# Fitting a minibinder to a Panacea domain

How can a helical binder cover exposed tyrosines while satisfying the charged groups scattered around them? Covering aromatic rings favors close packing, but burying a charge without a partner is costly. This is the problem posed by the target, an antitoxin SocA-like Panacea domain-containing protein from Methanosarcinaceae. All structures here are computer models, and every effect on binding is predicted from them rather than measured.

Target sequence: MGADKKEFILELLAGIGEIRGRTKLQKIIFLGQKELGLREIFDFDEYYYGPYAQDLTSSLDELVSEGKIIEDKIAMGDYIQYSYKLAPGYDSVSSKYIPETTMSKLCRLAKMPRSRIIDYVYRKYLPHRI

Starting binder, 85 residues: MSERERKVREGLAIMKDIVAELEKKELTPENRRRFDRYKEQYEALDKSYKRTGLADQEFKDSVDDVLYLLGWLLFRVEKEERARQ

The predicted pose of the binder on its target:
Amino acid sequence: MGADKKEFILELLAGIGEIRGRTKLQKIIFLGQKELGLREIFDFDEYYYGPYAQDLTSSLDELVSEGKIIEDKIAMGDYIQYSYKLAPGYDSVSSKYIPETTMSKLCRLAKMPRSRIIDYVYRKYLPHRI
Amino acid sequence: MSERERKVREGLAIMKDIVAELEKKELTPENRRRFDRYKEQYEALDKSYKRTGLADQEFKDSVDDVLYLLGWLLFRVEKEERARQ
Repeated sequence: MGADKKEFILELLAGIGEIRGRTKLQKIIFLGQKELGLREIFDFDEYYYGPYAQDLTSSLDELVSEGKIIEDKIAMGDYIQYSYKLAPGYDSVSSKYIPETTMSKLCRLAKMPRSRIIDYVYRKYLPHRI
Repeated sequence: MSERERKVREGLAIMKDIVAELEKKELTPENRRRFDRYKEQYEALDKSYKRTGLADQEFKDSVDDVLYLLGWLLFRVEKEERARQ
């Protein structure tokens, strides 16, 4: 069961490359499951601070601990961010979880500014939390 | 004051409260690592804002990101606490 979640994350990062921040990762996977035809692999809670899947957080932490995903600290002048990408040698060749057309859409989302993704998710899925 | 700056100030204030609450908790090793990471990000954002007063969109996005992570961590920690009682 947990292997499906980890394999999905590896397949996703192989396609999108580097992603800046856990919140963006959470939101693009959420949109993938809600709107882009992805299997519901992750269990999103949609009420509290916006959509969040604890199993995604846990799976990402495990992949970083296992050395399959690199978590880089990025200096933003006085503050910091984290980025995530596959470690060298873990290029997934499997299209097991993400159809090619869905991957193209996820790549476009991954290139969008975080504010556009956050605003869209909030407006559409959290209208009462503004 | 702009709406963006108002939201930044509000987010930082909420994160301060969340950090204070999490400091009181007994955390698993995994939740401790998560808290330490998110707290570091919050402290850097807070220090940056106090020093510069700059609240551009990239900064606001970072505030929103860390608020999201801290808020959900507190929610999960408290839910786990209730489940043990």

The binder meets the target with its helices 2 and 3. Each trial alters the binder and is compared with the baseline, the best design up to that point.

## Helix 2 and the middle of helix 3

What does Y38Q do in helix 2? Predicted affinity is about the same, so the baseline stays. The tyrosine only grazes target R22 and T57, and glutamine finds no steady partner. Binder E40 loses its salt bridge to target K73, without evident cost.

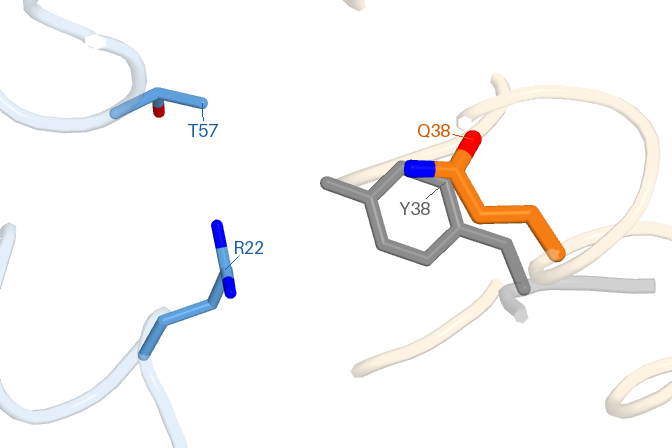
Y38Q near target R22 and T57, with the old side chain gray, the new one orange and target residues blue. Each close-up shows one of several predicted models, with close polar atoms joined by dashes; the discussion ignores those that don't recur across predictions.

How do A44G and D65E fare together? The design is predicted to bind more tightly and becomes the baseline. In helix 2, glycine gives up most of alanine's packing on target Y79. In helix 3, the longer E65 keeps the salt bridge to target R114 and reaches G21, though it loses a hydrogen bond to T23. Neither substitution can be credited alone.

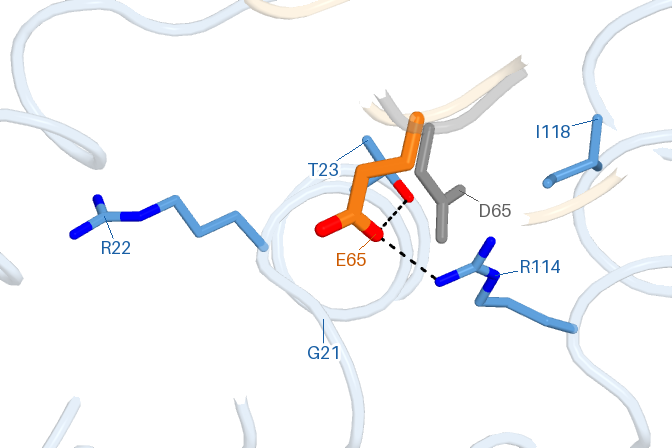
D65E with target G21, R22, T23 and R114.

What follows from W72Y in helix 3? Predicted affinity hardly moves, and tryptophan stays. Both rings lie against target D45, Y47, Y52 and Q54. Tyrosine exchanges a hydrogen bond to Q54 for one to D45, apparently an even trade.

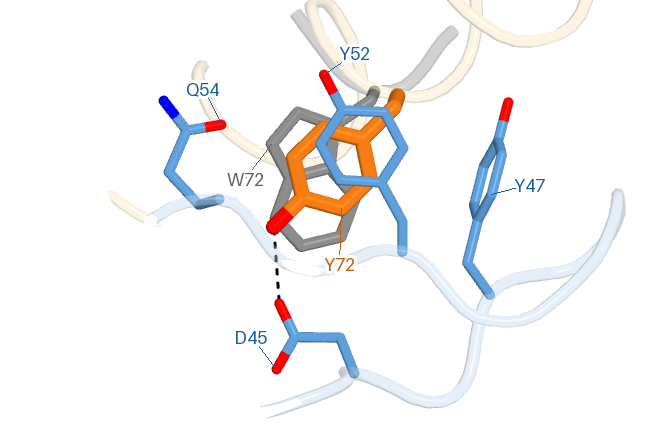
W72Y among target D45, Y47, Y52 and Q54.

And Y68D, one turn away? The modelled interface improves, and the substitution is carried forward. Tyrosine packs broadly, touching target T23, Q26, Y47, Y49 and Y52. Aspartate surrenders most of this but forms salt bridges to target K27 and R114 and a further hydrogen bond to Y47. Pairing those positive charges seems to be worth more than the ring's coverage.

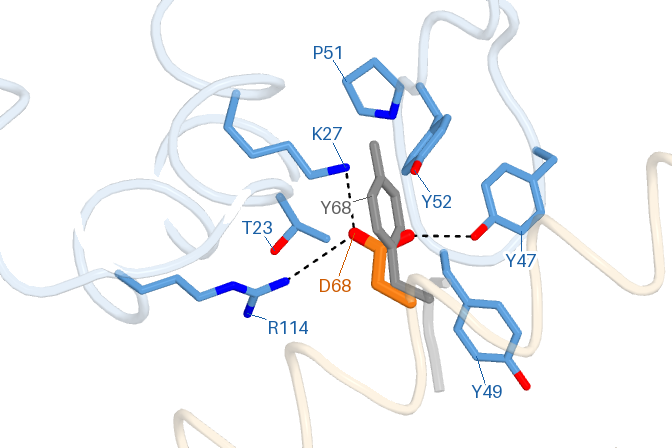
Y68D with target T23, K27, Y47, Y49, Y52 and R114.

## The target's strands and flanking loops

Does E58D, early in helix 3, matter? The design is predicted to bind about as well, and the baseline holds. The shorter acid still touches target M76 but loses the hydrogen bond to Q81. New contacts near target R114 may compensate.

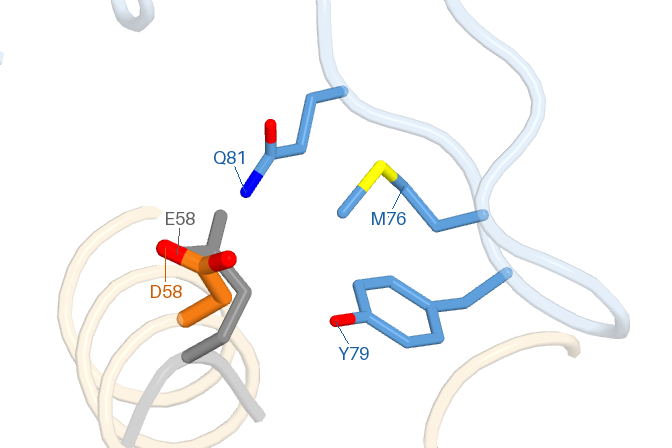
E58D beside target M76, Y79 and Q81.

What about S48A in helix 2? Predicted affinity is lower, so serine is kept. Both residues rest against target D78, and the contacts do not explain the difference. A hydroxyl may simply be a better neighbor for a carboxylate.

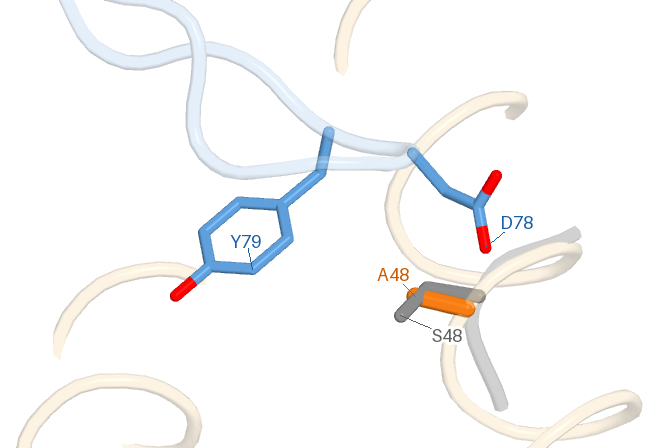
S48A beside target D78 and Y79.

How does F75N, late in helix 3, turn out? It is predicted to impair binding and is dropped. Phenylalanine packs against target Y47, whereas the small, polar asparagine makes no lasting contact. A new hydrogen bond from binder R76 to target Q54 apparently cannot replace the ring.

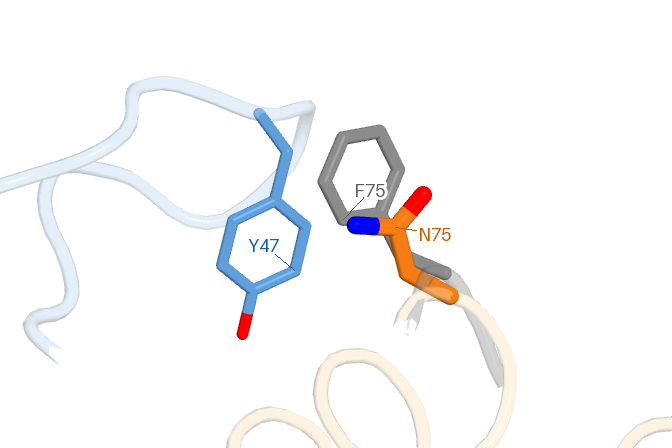
F75N beside target Y47.

What happens with E40D and E65D together? The modelled interface deteriorates, and both glutamates stay. Position 40 loses its salt bridge to target K73. Position 65 loses its bridge to target R114, its contact with G21 and its hydrogen bond to the R22 backbone. Shorter reach is a plausible cause, though the two effects cannot be separated.

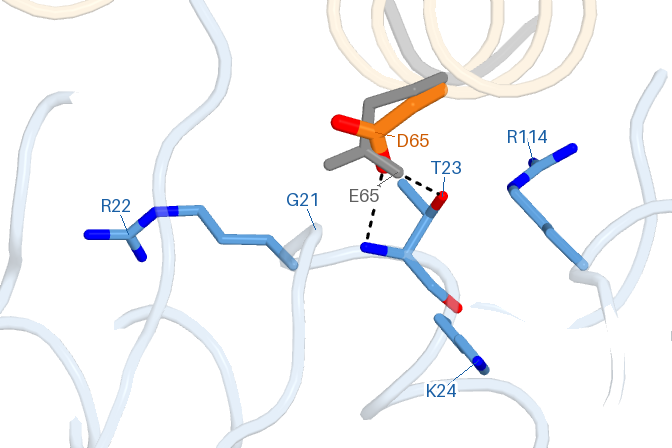
E65D with target G21, R22, T23 and R114.

## The target helices at the edges of the site

What does R34Y do in helix 2? Predicted binding is essentially unchanged, and arginine remains. It forms a salt bridge with target D61 and a hydrogen bond with S58, while tyrosine hydrogen-bonds to that aspartate and packs on T57. Either arrangement seems acceptable.

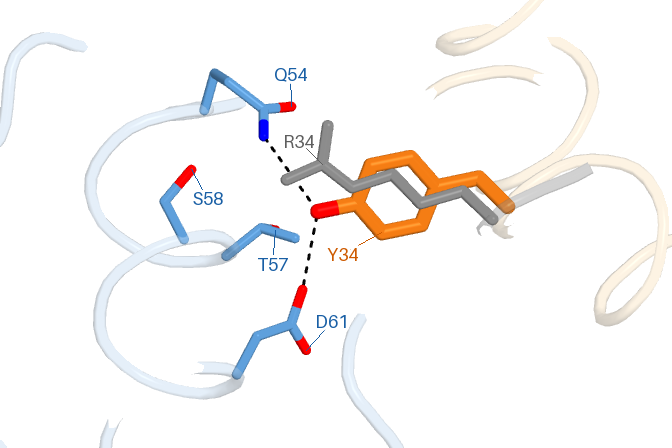
R34Y with target T57, S58 and D61.

And D61E in the binder's helix 3? Predicted affinity stays level, leaving the baseline in place. Aspartate only brushes target R114 and S115, while glutamate packs on and hydrogen-bonds to both. These bonds may merely replace ones made with water.

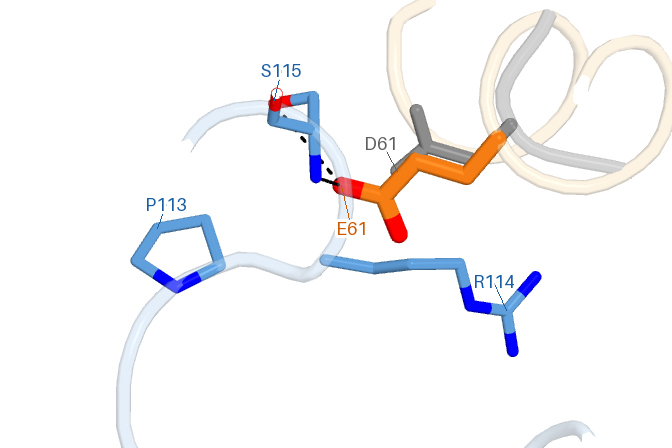
Binder D61E beside target P113, R114 and S115.

## The tyrosine-rich loop and its surroundings

How does W72Y fare now that the binder carries D68? Predicted affinity is higher, and this design becomes the baseline. Tyrosine again hydrogen-bonds to target D45, but now also touches A53 and bonds to the Q54 backbone. Binder F75 gains contact with D45. Since the two W72Y trials differ only at position 68, that neighbor may influence how the ring settles.

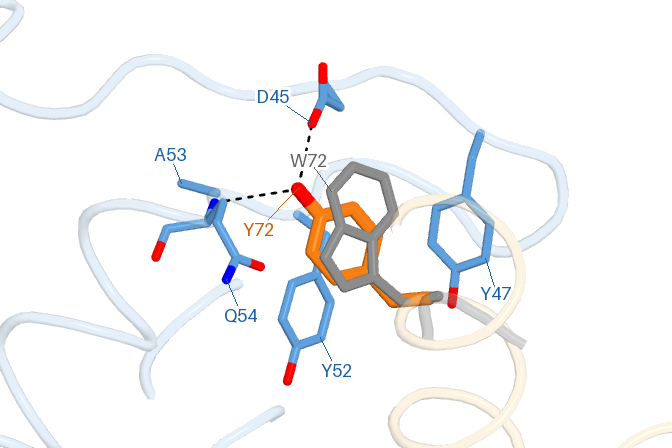
W72Y among target D45, Y47, Y52, A53 and Q54.

What is the effect of G71V in helix 3? The design is predicted to bind far more weakly, so glycine stays. Glycine lies just within reach of target Y47. Valine touches target Y49, but binder D68 loses its salt bridge to K27 and its hydrogen bonds to Y47. The branched side chain probably crowds the loop and disrupts this network.

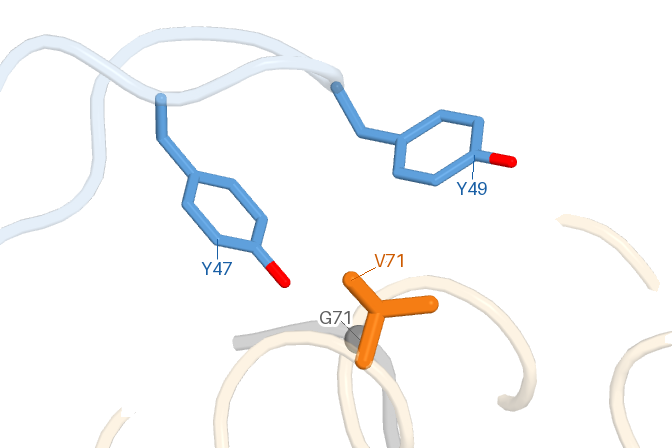
G71V beside target Y47 and Y49.

What do E65D and D68V do in combination? They are predicted to impair binding, and neither is kept. Valine preserves packing on target T23 and Y52 but cannot pair with K27 or R114. Binder D65 also lacks a bridge to R114, so the arginine loses both acidic partners, a likely cost shared by the two substitutions.

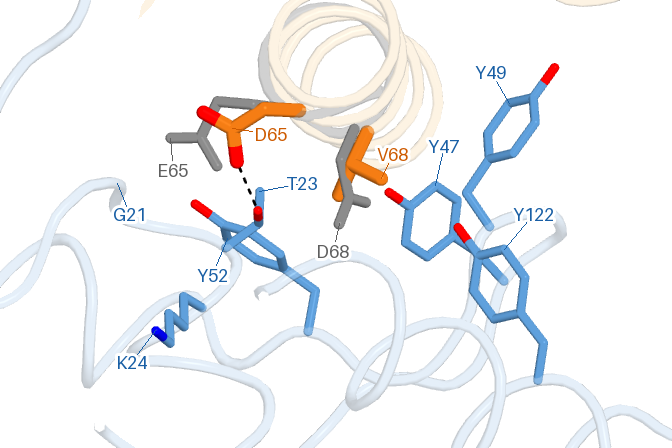
D68V and E65D with target G21, T23, Y47, Y49 and Y52.

## Contacts along both binder helices

Does K47Y in helix 2 make a difference? The modelled interface is about as good as before, and lysine stays. Both side chains lean on target D78. Lysine forms no salt bridge there, which may be why its charge is dispensable.

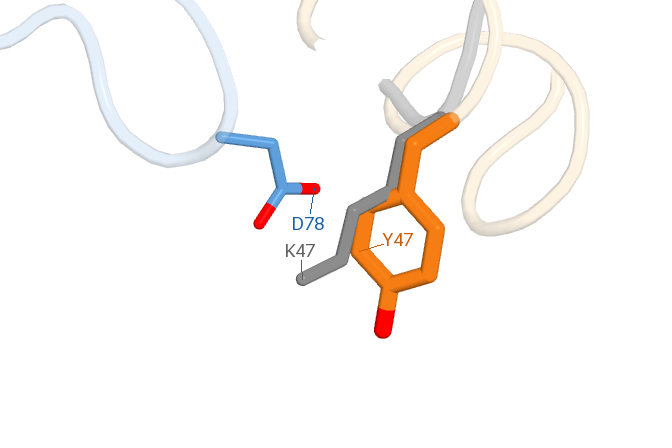
Binder K47Y beside target D78.

How do Q41R and F75L fare? Predicted affinity is much lower, and both are discarded. In helix 2, arginine keeps glutamine's contact with target Y82 but loses I80. Leucine at 75 still touches target Y47 but no longer D45. The salt bridges from binder E65 to target R114 and from binder D68 to target K27 also vanish. This suggests a wider disturbance, which cannot be assigned to either substitution.

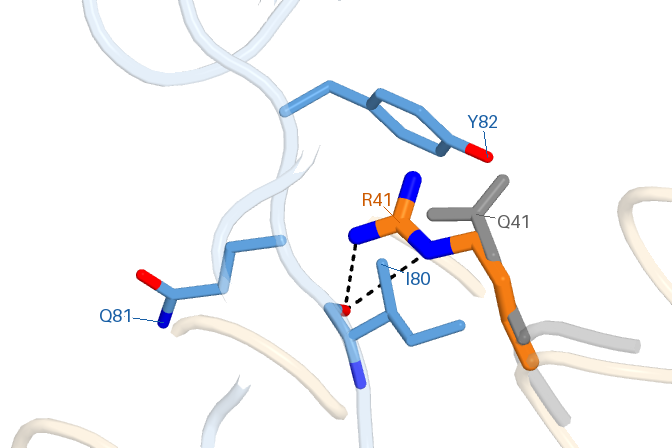
Q41R beside target I80, Q81 and Y82.

What comes of restoring two starting residues with G44A and D68Y? The design is predicted to bind more weakly, so the baseline stands. Alanine regains target Y79, and tyrosine packs widely and hydrogen-bonds to target K27, but both salt bridges from position 68 are gone. This agrees with the earlier Y68D trial, although G44A may contribute.

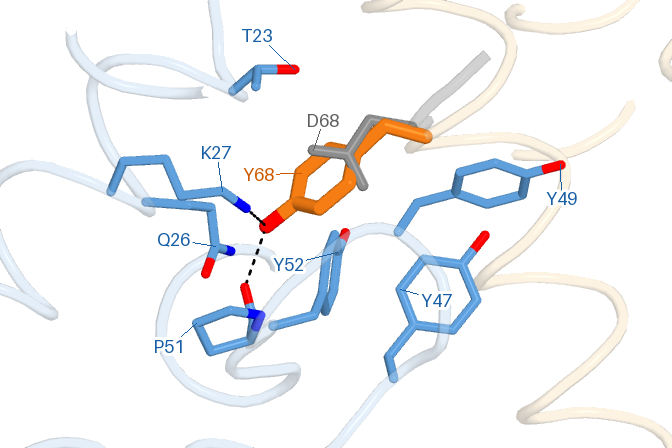
D68Y with target T23, Q26, K27, Y47, Y49 and Y52.

And E58Q in helix 3? Predicted affinity shows no clear change, and glutamate is retained. Glutamine keeps the contact with target M76 and loses the hydrogen bond to Q81. As with E58D, that bond appears to matter little.

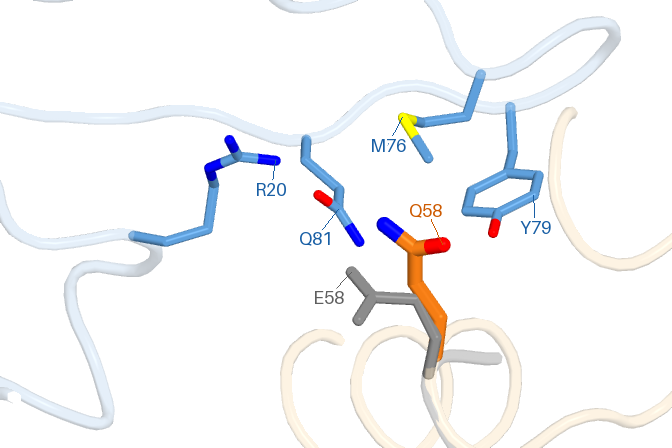
E58Q beside target M76, Y79 and Q81.

## What this target wants from a binder

The best design carries A44G, D65E, Y68D and W72Y. It is predicted to bind far more tightly than the starting binder, with a confidently modelled interface.

Final sequence: MSERERKVREGLAIMKDIVAELEKKELTPENRRRFDRYKEQYEGLDKSYKRTGLADQEFKDSVDEVLDLLGYLLFRVEKEERARQ

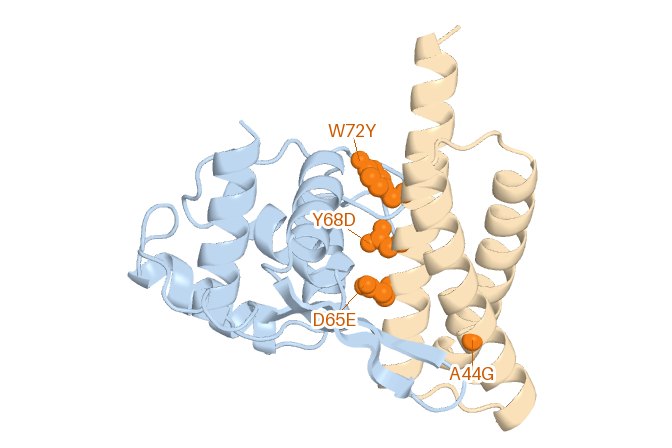
The final complex, with the target pale blue, the binder pale orange and side chains that differ from the start as orange spheres.

The predictions favor an acidic center on helix 3. Aspartate at binder position 68 pairs with target K27 and R114. Glutamate at 65 engages target R114 and the backbone of R22 and T23, although it is never tested alone. Facing the target's tyrosine-rich loop, the predictions favor glycine at 71, tyrosine at 72 when D68 is present, and phenylalanine at 75.

On helix 2, they favor serine over alanine at 48, beside target D78. Binder E40 and Q41, which meet the target's strands, are reasonable to keep, though the evidence comes from paired substitutions. Binder positions 34, 38, 47, 58 and 61 tolerate the replacements tried.

The models argue against added bulk at 71, losing the ring at 75, and uncharged residues at 68. Extra contacts alone do not raise predicted affinity, and a small side chain that pairs with the target's charges can outperform a large one that covers more surface.